Scientist: What surface of the target does the binder cover?

Colleague: A helical stretch and the neighbouring strands of an antibiotic biosynthesis monooxygenase from the Terrabacteria group, a patch rich in glutamate and arginine. Every structure and outcome here is a prediction, with no binding measurement behind it.

Scientist: The target's sequence is MFVHMSIHHPKPGKSEDLIASMHRFGSALEGAAGLREVHTLKDSRTGKLIGLAIWESEEAFRAGVSAARSAVENDPLEDWEEASEGFWLSKV

The starting binder, a nanobody, is EVQLVESGGGLVQAGGSLRLSCAASGFTFPIEAMYWYRQAPGKEREWVAAITLDGNTYYADSVKGRFTISRDNSKNTVYLQMNSLKPEDTAVYYCNVELIRGVRWPKWYWGQGTQVTVSS

Folding the sequences together gives this model.
Amino acid sequence: MFVHMSIHHPKPGKSEDLIASMHRFGSALEGAAGLREVHTLKDSRTGKLIGLAIWESEEAFRAGVSAARSAVENDPLEDWEEASEGFWLSKV
Amino acid sequence: EVQLVESGGGLVQAGGSLRLSCAASGFTFPIEAMYWYRQAPGKEREWVAAITLDGNTYYADSVKGRFTISRDNSKNTVYLQMNSLKPEDTAVYYCNVELIRGVRWPKWYWGQGTQVTVSS
Repeated sequence: MFVHMSIHHPKPGKSEDLIASMHRFGSALEGAAGLREVHTLKDSRTGKLIGLAIWESEEAFRAGVSAARSAVENDPLEDWEEASEGFWLSKV
Repeated sequence: EVQLVESGGGLVQAGGSLRLSCAASGFTFPIEAMYWYRQAPGKEREWVAAITLDGNTYYADSVKGRFTISRDNSKNTVYLQMNSLKPEDTAVYYCNVELIRGVRWPKWYWGQGTQVTVSS
């Protein structure tokens, strides 16, 4: 199991634009070989947005992520979020 | 601002070899992964290979055993050694990078790429 996670810090008033971008990313991953789950989540206490994708393997992730990156490549994320962080996670 | 410059493309006979390079600059965090993609005329861009910060490598089935990805972290440069080239490898080759943090969902930095043409 390999998990790709991202944490996004939306700018004031930009959460809906950022969510829409994250949904386009997740929709572009659907049907990818080895994808198990993809979710856009919100931390109810802080308003941070979390992208979560669960894969059978890291190889599946590395092969499959390009379609999703292409789906959002023209999104002006600098206008919608203050920061983001990426996590590349293995089960322990 | 992240900038990516691909080089090393050219014209080569089937069965020949080429080595591509991509120099990355303008980033403030370490590069987690470096990727090669290619786009043939009339086709969608496709993933070719990836290398992670800890040195793990991944390849598309169509290039396994023929292409080797490597990176030089001191130069922030990724390489693609392409051996046993076939006409179907003809494409513009692009690199991409993913940073450990401060990564925004990507603004793809597509430079000119580097043309690889394999003649039969």

Numbering runs sequentially along each chain, without an antibody scheme. What does Gly102Thr do in the binder's CDR3?

Colleague: It ranks better and becomes the current lead. Threonine keeps glycine's backbone hydrogen bond to the target's Ser84 and adds a side-chain one. Either that bond or a less flexible loop could explain the gain.

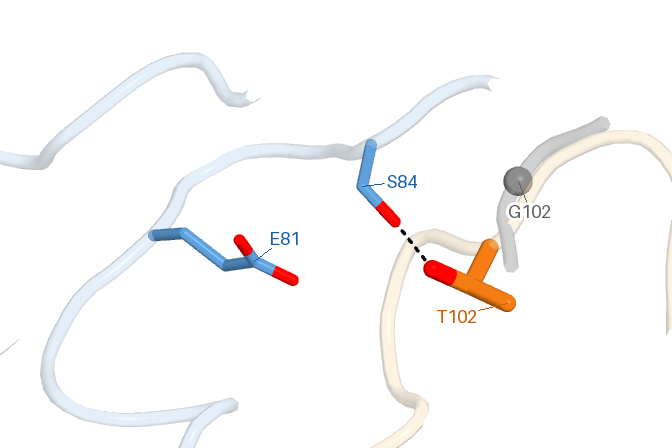
Gly102Thr near the target's Glu81 and Ser84, with the old side chain gray, the new one orange and target residues blue. Throughout, dashed lines are the polar contacts of just the one model drawn; the text counts only contacts that most of the models share.

Scientist: What about Tyr58Leu in CDR2?

Colleague: Predicted affinity decreases. Tyrosine hydrogen-bonds to the target's Glu58 and lies against Glu58, Glu59 and Arg62. Leucine still touches the glutamates but loses the hydrogen bond and Arg62, suggesting that the hydroxyl-bearing ring matters.

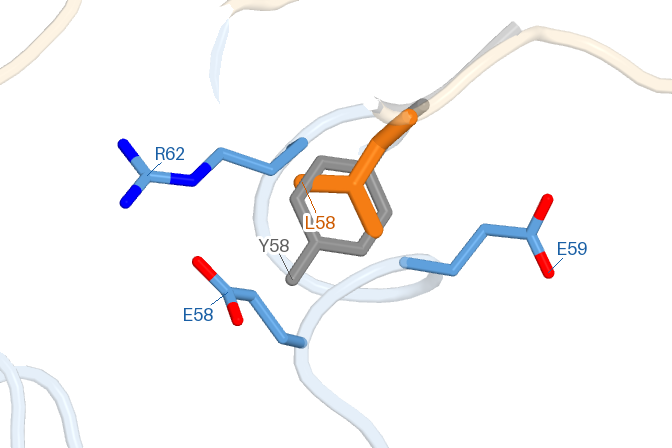
Tyr58Leu with the target's Glu58, Glu59 and Arg62.

Scientist: And Trp105Phe in CDR3?

Colleague: It ranks about the same, so the lead keeps tryptophan. That ring only grazes the target's Leu77 and phenylalanine makes no lasting contact, so there seems little to lose.

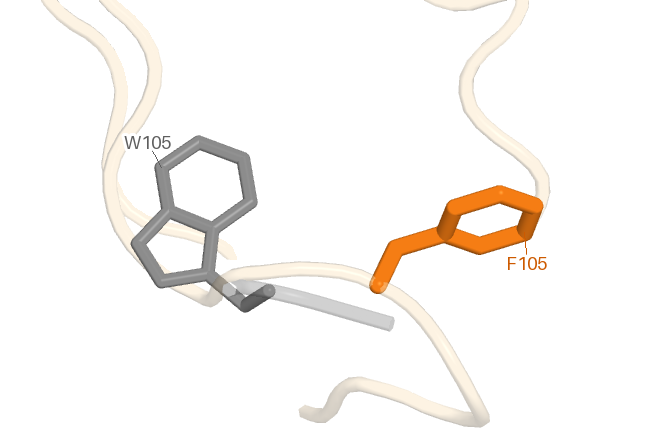
Trp105Phe, with no target residue near enough to show.

Scientist: How does Glu32Asp fare in CDR1?

Colleague: It is predicted to diminish binding. Glutamate forms a salt bridge with the target's Arg62 and rests on Trp88, despite lying near the like-charged Glu58. Aspartate keeps the charge but holds neither contact, probably because it is one carbon shorter.

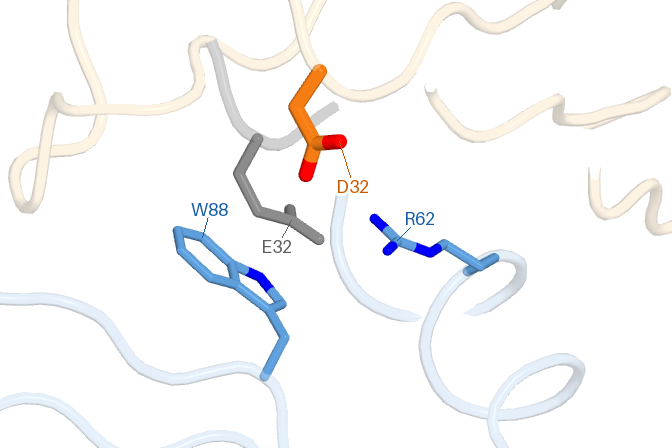
Glu32Asp with the target's Arg62 and Trp88.

Scientist: What happens with Ile100Tyr in CDR3?

Colleague: Predicted affinity is essentially unchanged, and isoleucine stays. It makes a backbone hydrogen bond with the target's Gly86 and leans on Trp88, whereas tyrosine only brushes both. New contacts from the binder's Trp105 to Glu78 and Trp108 to Val72 may compensate.

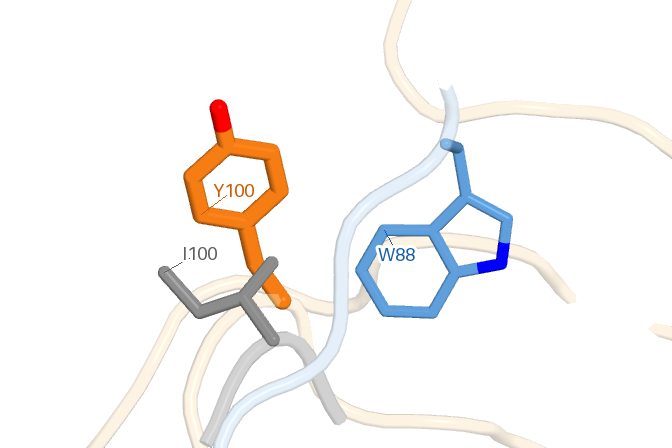
Ile100Tyr beside the target's Trp88.

Scientist: What of Tyr35Val, just after the CDR1 loop's tip?

Colleague: That variant ranks far worse. Tyrosine lies against the target's Arg62 and Arg69 and hydrogen-bonds to both, while valine hardly reaches Arg62. The binder's Glu32 also loses its salt bridge, so the tyrosine may organize this whole patch.

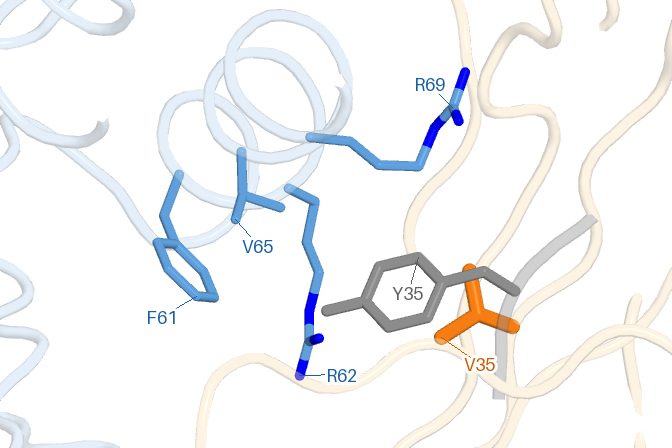
Tyr35Val among the target's Phe61, Arg62, Val65 and Arg69.

Scientist: And Tyr35Gln?

Colleague: It ranks worse. Glutamine can form hydrogen bonds, yet it only skims the target's Arg62, and the binder's Glu32 loses both Arg62 and Trp88. Polarity apparently cannot replace an aromatic ring, whose flat face suits arginine.

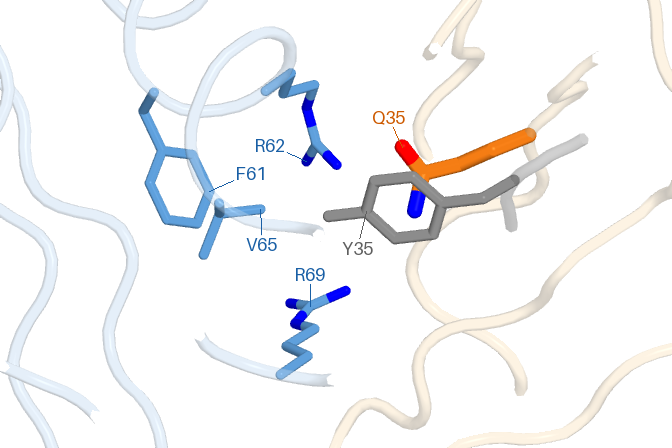
Tyr35Gln among the target's Phe61, Arg62, Val65 and Arg69.

Scientist: What does Ala33Val do in CDR1?

Colleague: Predicted affinity decreases sharply. Alanine makes only glancing contact with the target's Arg62, and with valine the binder cannot be placed reliably. Crowding is a plausible cause, though the contacts don't establish it.

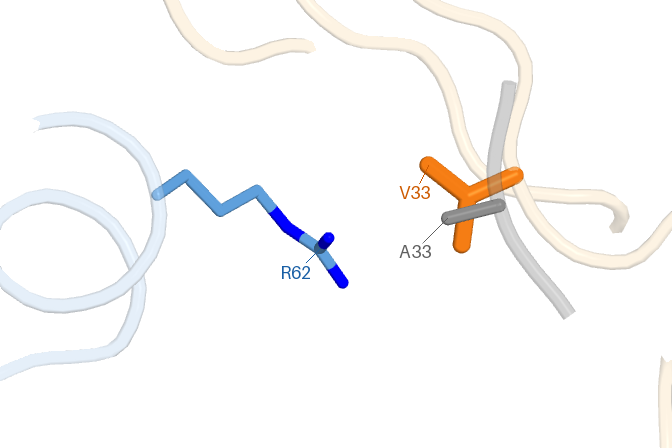
Ala33Val beside the target's Arg62.

Scientist: Back in CDR3, what about Thr102Ala?

Colleague: The ranking hardly moves, and threonine stays. Alanine keeps the backbone bond to the target's Ser84 without the side-chain one. The hydroxyl therefore looks dispensable, and the earlier gain may come from replacing flexible glycine.

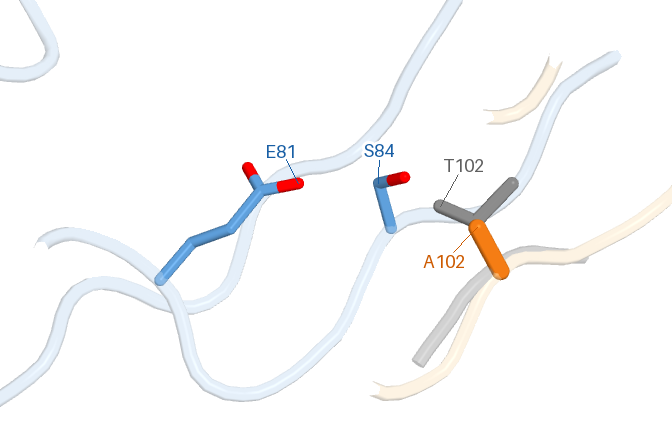
Thr102Ala near the target's Glu81 and Ser84.

Scientist: How does Glu98Leu, in the same loop, turn out?

Colleague: It is predicted to diminish binding greatly. In the current lead, glutamate forms a salt bridge with the target's Arg69 and sits against Trp88. Leucine yields no dependable model of the complex, perhaps because it leaves that positive charge without its partner.

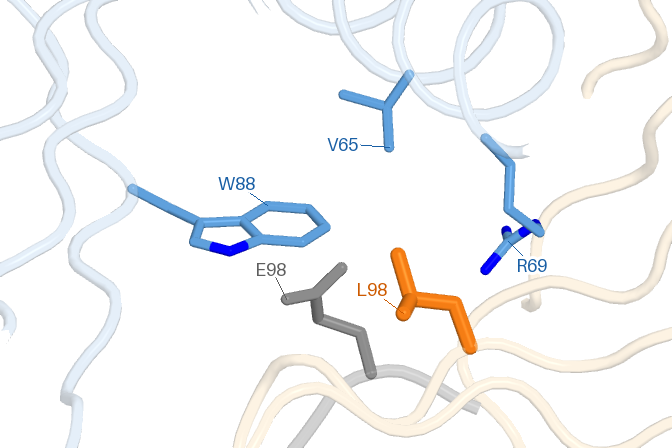
Glu98Leu with the target's Val65, Arg69 and Trp88.

Scientist: And Ala33Gln?

Colleague: Far worse in the ranking. Alanine's light touch on the target's Arg62 gives way to an uncertain placement of the binder. Branched valine and polar glutamine both fare badly, which points to a lack of room.

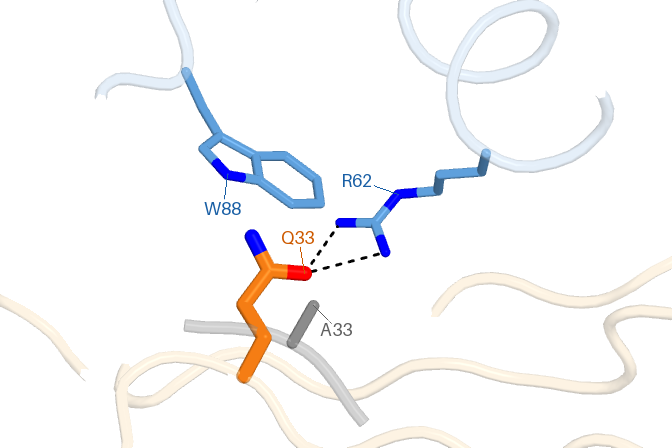
Ala33Gln with the target's Arg62 and Trp88.

Scientist: What comes of Tyr58Asn?

Colleague: Predicted affinity decreases steeply, and no binding arrangement emerges with confidence. Asparagine is probably too short to reproduce tyrosine's hydrogen bond to the target's Glu58, and it lacks the bulk that lets leucine keep some contact.

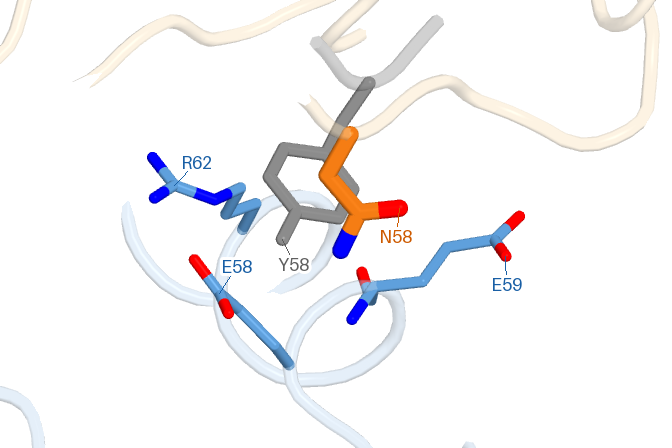
Tyr58Asn with the target's Glu58, Glu59 and Arg62.

Scientist: And Glu32Trp?

Colleague: This ranks much worse, with the binder's position unresolved. Tryptophan cannot replace the salt bridge to the target's Arg62 and may be too bulky beside Trp88. Taken with aspartate, it suggests that both charge and length count.

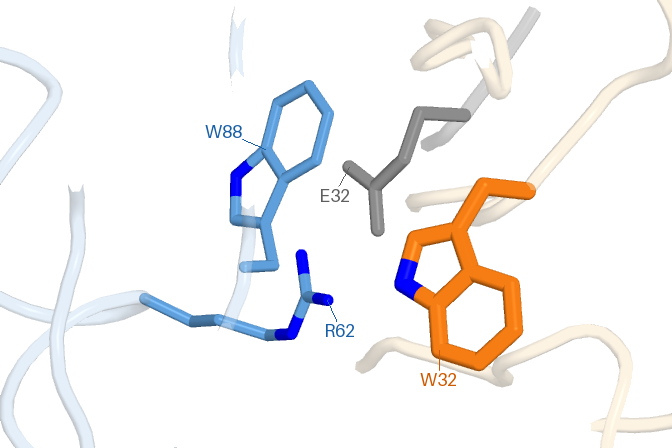
Glu32Trp with the target's Arg62 and Trp88.

Scientist: What does Lys107Arg do in CDR3?

Colleague: It is predicted to boost binding, and this variant is now the current lead. Lysine scarcely meets the target's Glu73, whereas arginine lies against Ser84 and hydrogen-bonds to it. The binder's Arg104 also gains a backbone bond with Glu82, and its Trp108 reaches Phe25 and Val72. With the charge unchanged, arginine's broader hydrogen-bonding group may be what settles the loop.

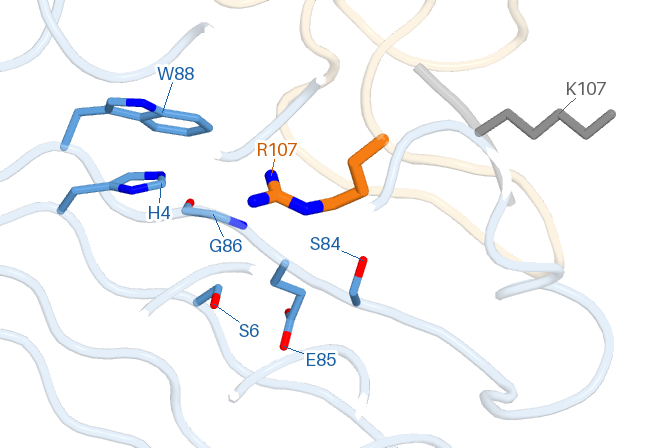
Lys107Arg, with the old binder laid onto the new pose, near the target's Ser84, Glu85, Gly86 and Trp88.

Scientist: How does Trp105Phe fare on this lead?

Colleague: It ranks about level, so tryptophan remains. Neither ring holds a persistent contact with the target here, which fits the lack of effect.

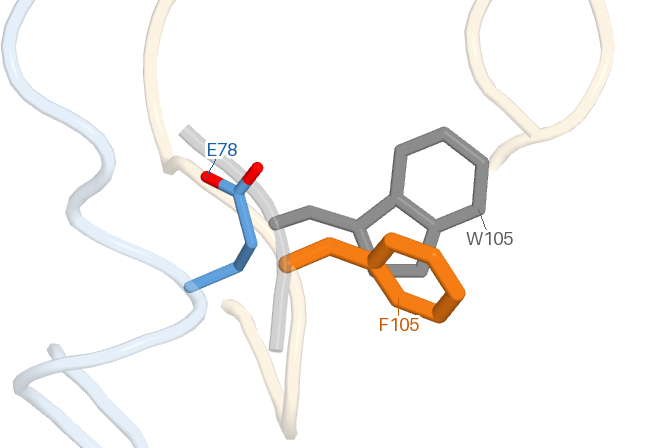
Trp105Phe near the target's Glu78.

Scientist: And next door, Arg104Phe?

Colleague: Predicted affinity decreases. Arginine's backbone bond with the target's Glu82 disappears, and phenylalanine only brushes Lys11, Glu78 and Glu82. The binder's Trp110 also loses Glu73. A positive side chain may suit this acidic neighbourhood better, although no salt bridge shows it.

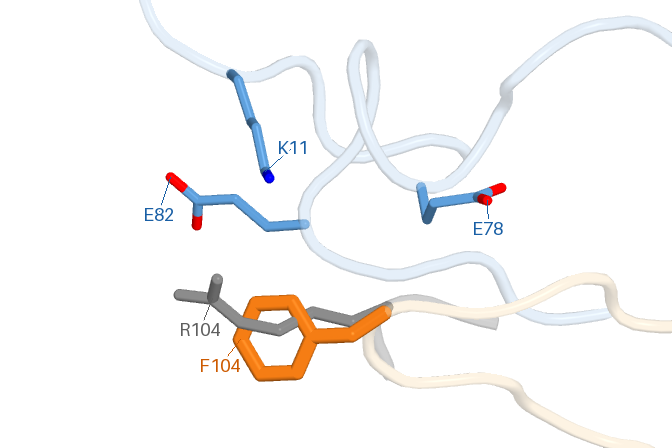
Arg104Phe with the target's Lys11, Glu78 and Glu82.

Scientist: What about Asn96Leu at the base of CDR3?

Colleague: Predicted affinity increases, making this the current lead. Asparagine's hydrogen bond to the target's Arg69 is replaced by leucine's nonpolar contact, which may suit the arginine's hydrocarbon stem. The binder's Trp105 now meets Leu77 and hydrogen-bonds to Glu81, while its Arg45 loses a salt bridge with Glu73 and its Arg104 loses the Glu82 bond. The gain could thus reflect a wider rearrangement.

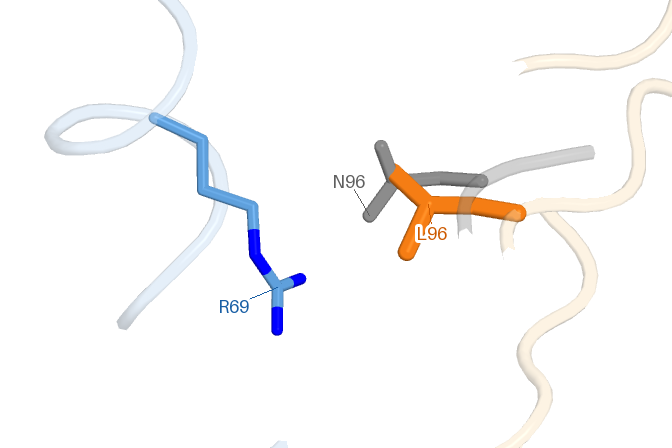
Asn96Leu beside the target's Arg69.

Scientist: And Leu96Pro?

Colleague: It ranks far worse. Proline loses leucine's contact with the target's Arg69, and the binder's Tyr35, Ile100 and Trp105 lose their packing against Arg69, Trp88 and Leu77, respectively. Its rigid ring and missing backbone NH probably distort the base of the loop.

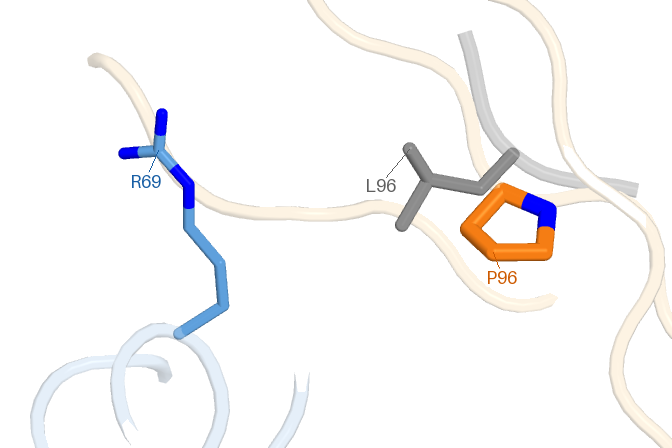
Leu96Pro beside the target's Arg69.

Scientist: What does Arg107Gly do?

Colleague: It is predicted to diminish binding severely. In this lead, arginine hydrogen-bonds to the backbone of the target's Glu85. Glycine has no side chain to do so, and the binder's Trp105 loses its bond to Glu81. Arginine seems to fasten the loop to the strand.

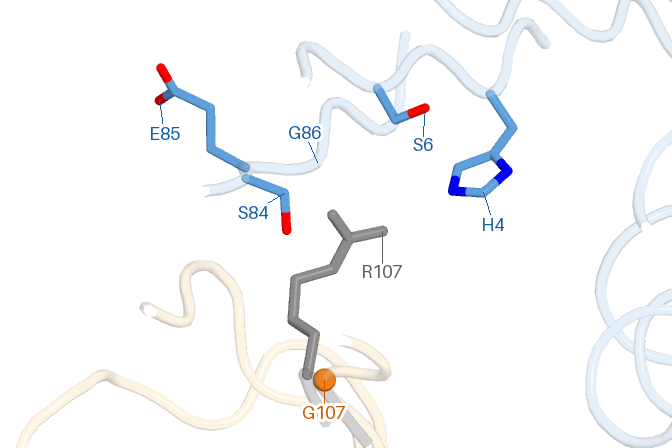
Arg107Gly near the target's Ser84, Glu85 and Gly86.

Scientist: Which design is best overall?

Colleague: The one carrying Gly102Thr, Lys107Arg and Asn96Leu. It ranks far better than the start, and its interface is predicted with confidence.

Its sequence is EVQLVESGGGLVQAGGSLRLSCAASGFTFPIEAMYWYRQAPGKEREWVAAITLDGNTYYADSVKGRFTISRDNSKNTVYLQMNSLKPEDTAVYYCLVELIRTVRWPRWYWGQGTQVTVSS

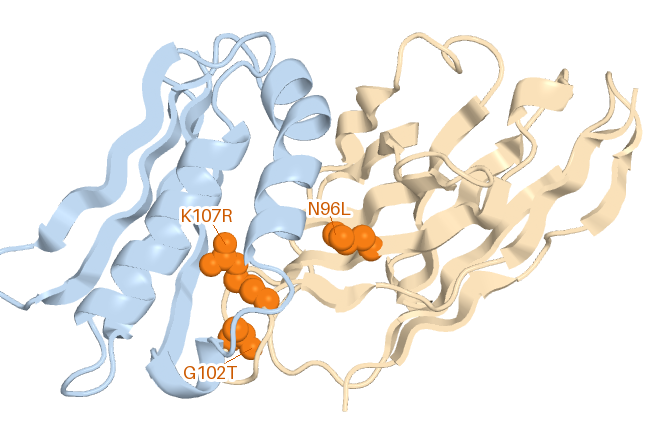
The final complex, with the target pale blue, the binder pale orange and side chains that differ from the start as orange spheres.

Scientist: So what does this target want from a binder?

Colleague: The predictions favor aromatic and acidic partners for the target's Arg62 and Arg69. On the binder, that means Tyr35 touching both, Tyr58 spanning Glu58 and Arg62, and glutamates at 32 and 98 supplying salt bridges beside Trp88. They also favor small alanine at 33 and nonpolar leucine at 96.

Along the target's strand, they favor backbone pairing from binder positions 100 and 102, threonine or alanine rather than glycine at 102, and arginine at 107. Arginine also beats phenylalanine at 104. Position 100 tolerates tyrosine, and 105 tolerates phenylalanine in earlier leads, though that swap is untested in the final design, where Trp105 makes broad contact.

The changes to avoid are shrinking either key tyrosine, shortening Glu32, removing the charge at 32 or 98, enlarging Ala33, and putting proline at 96 or glycine at 107.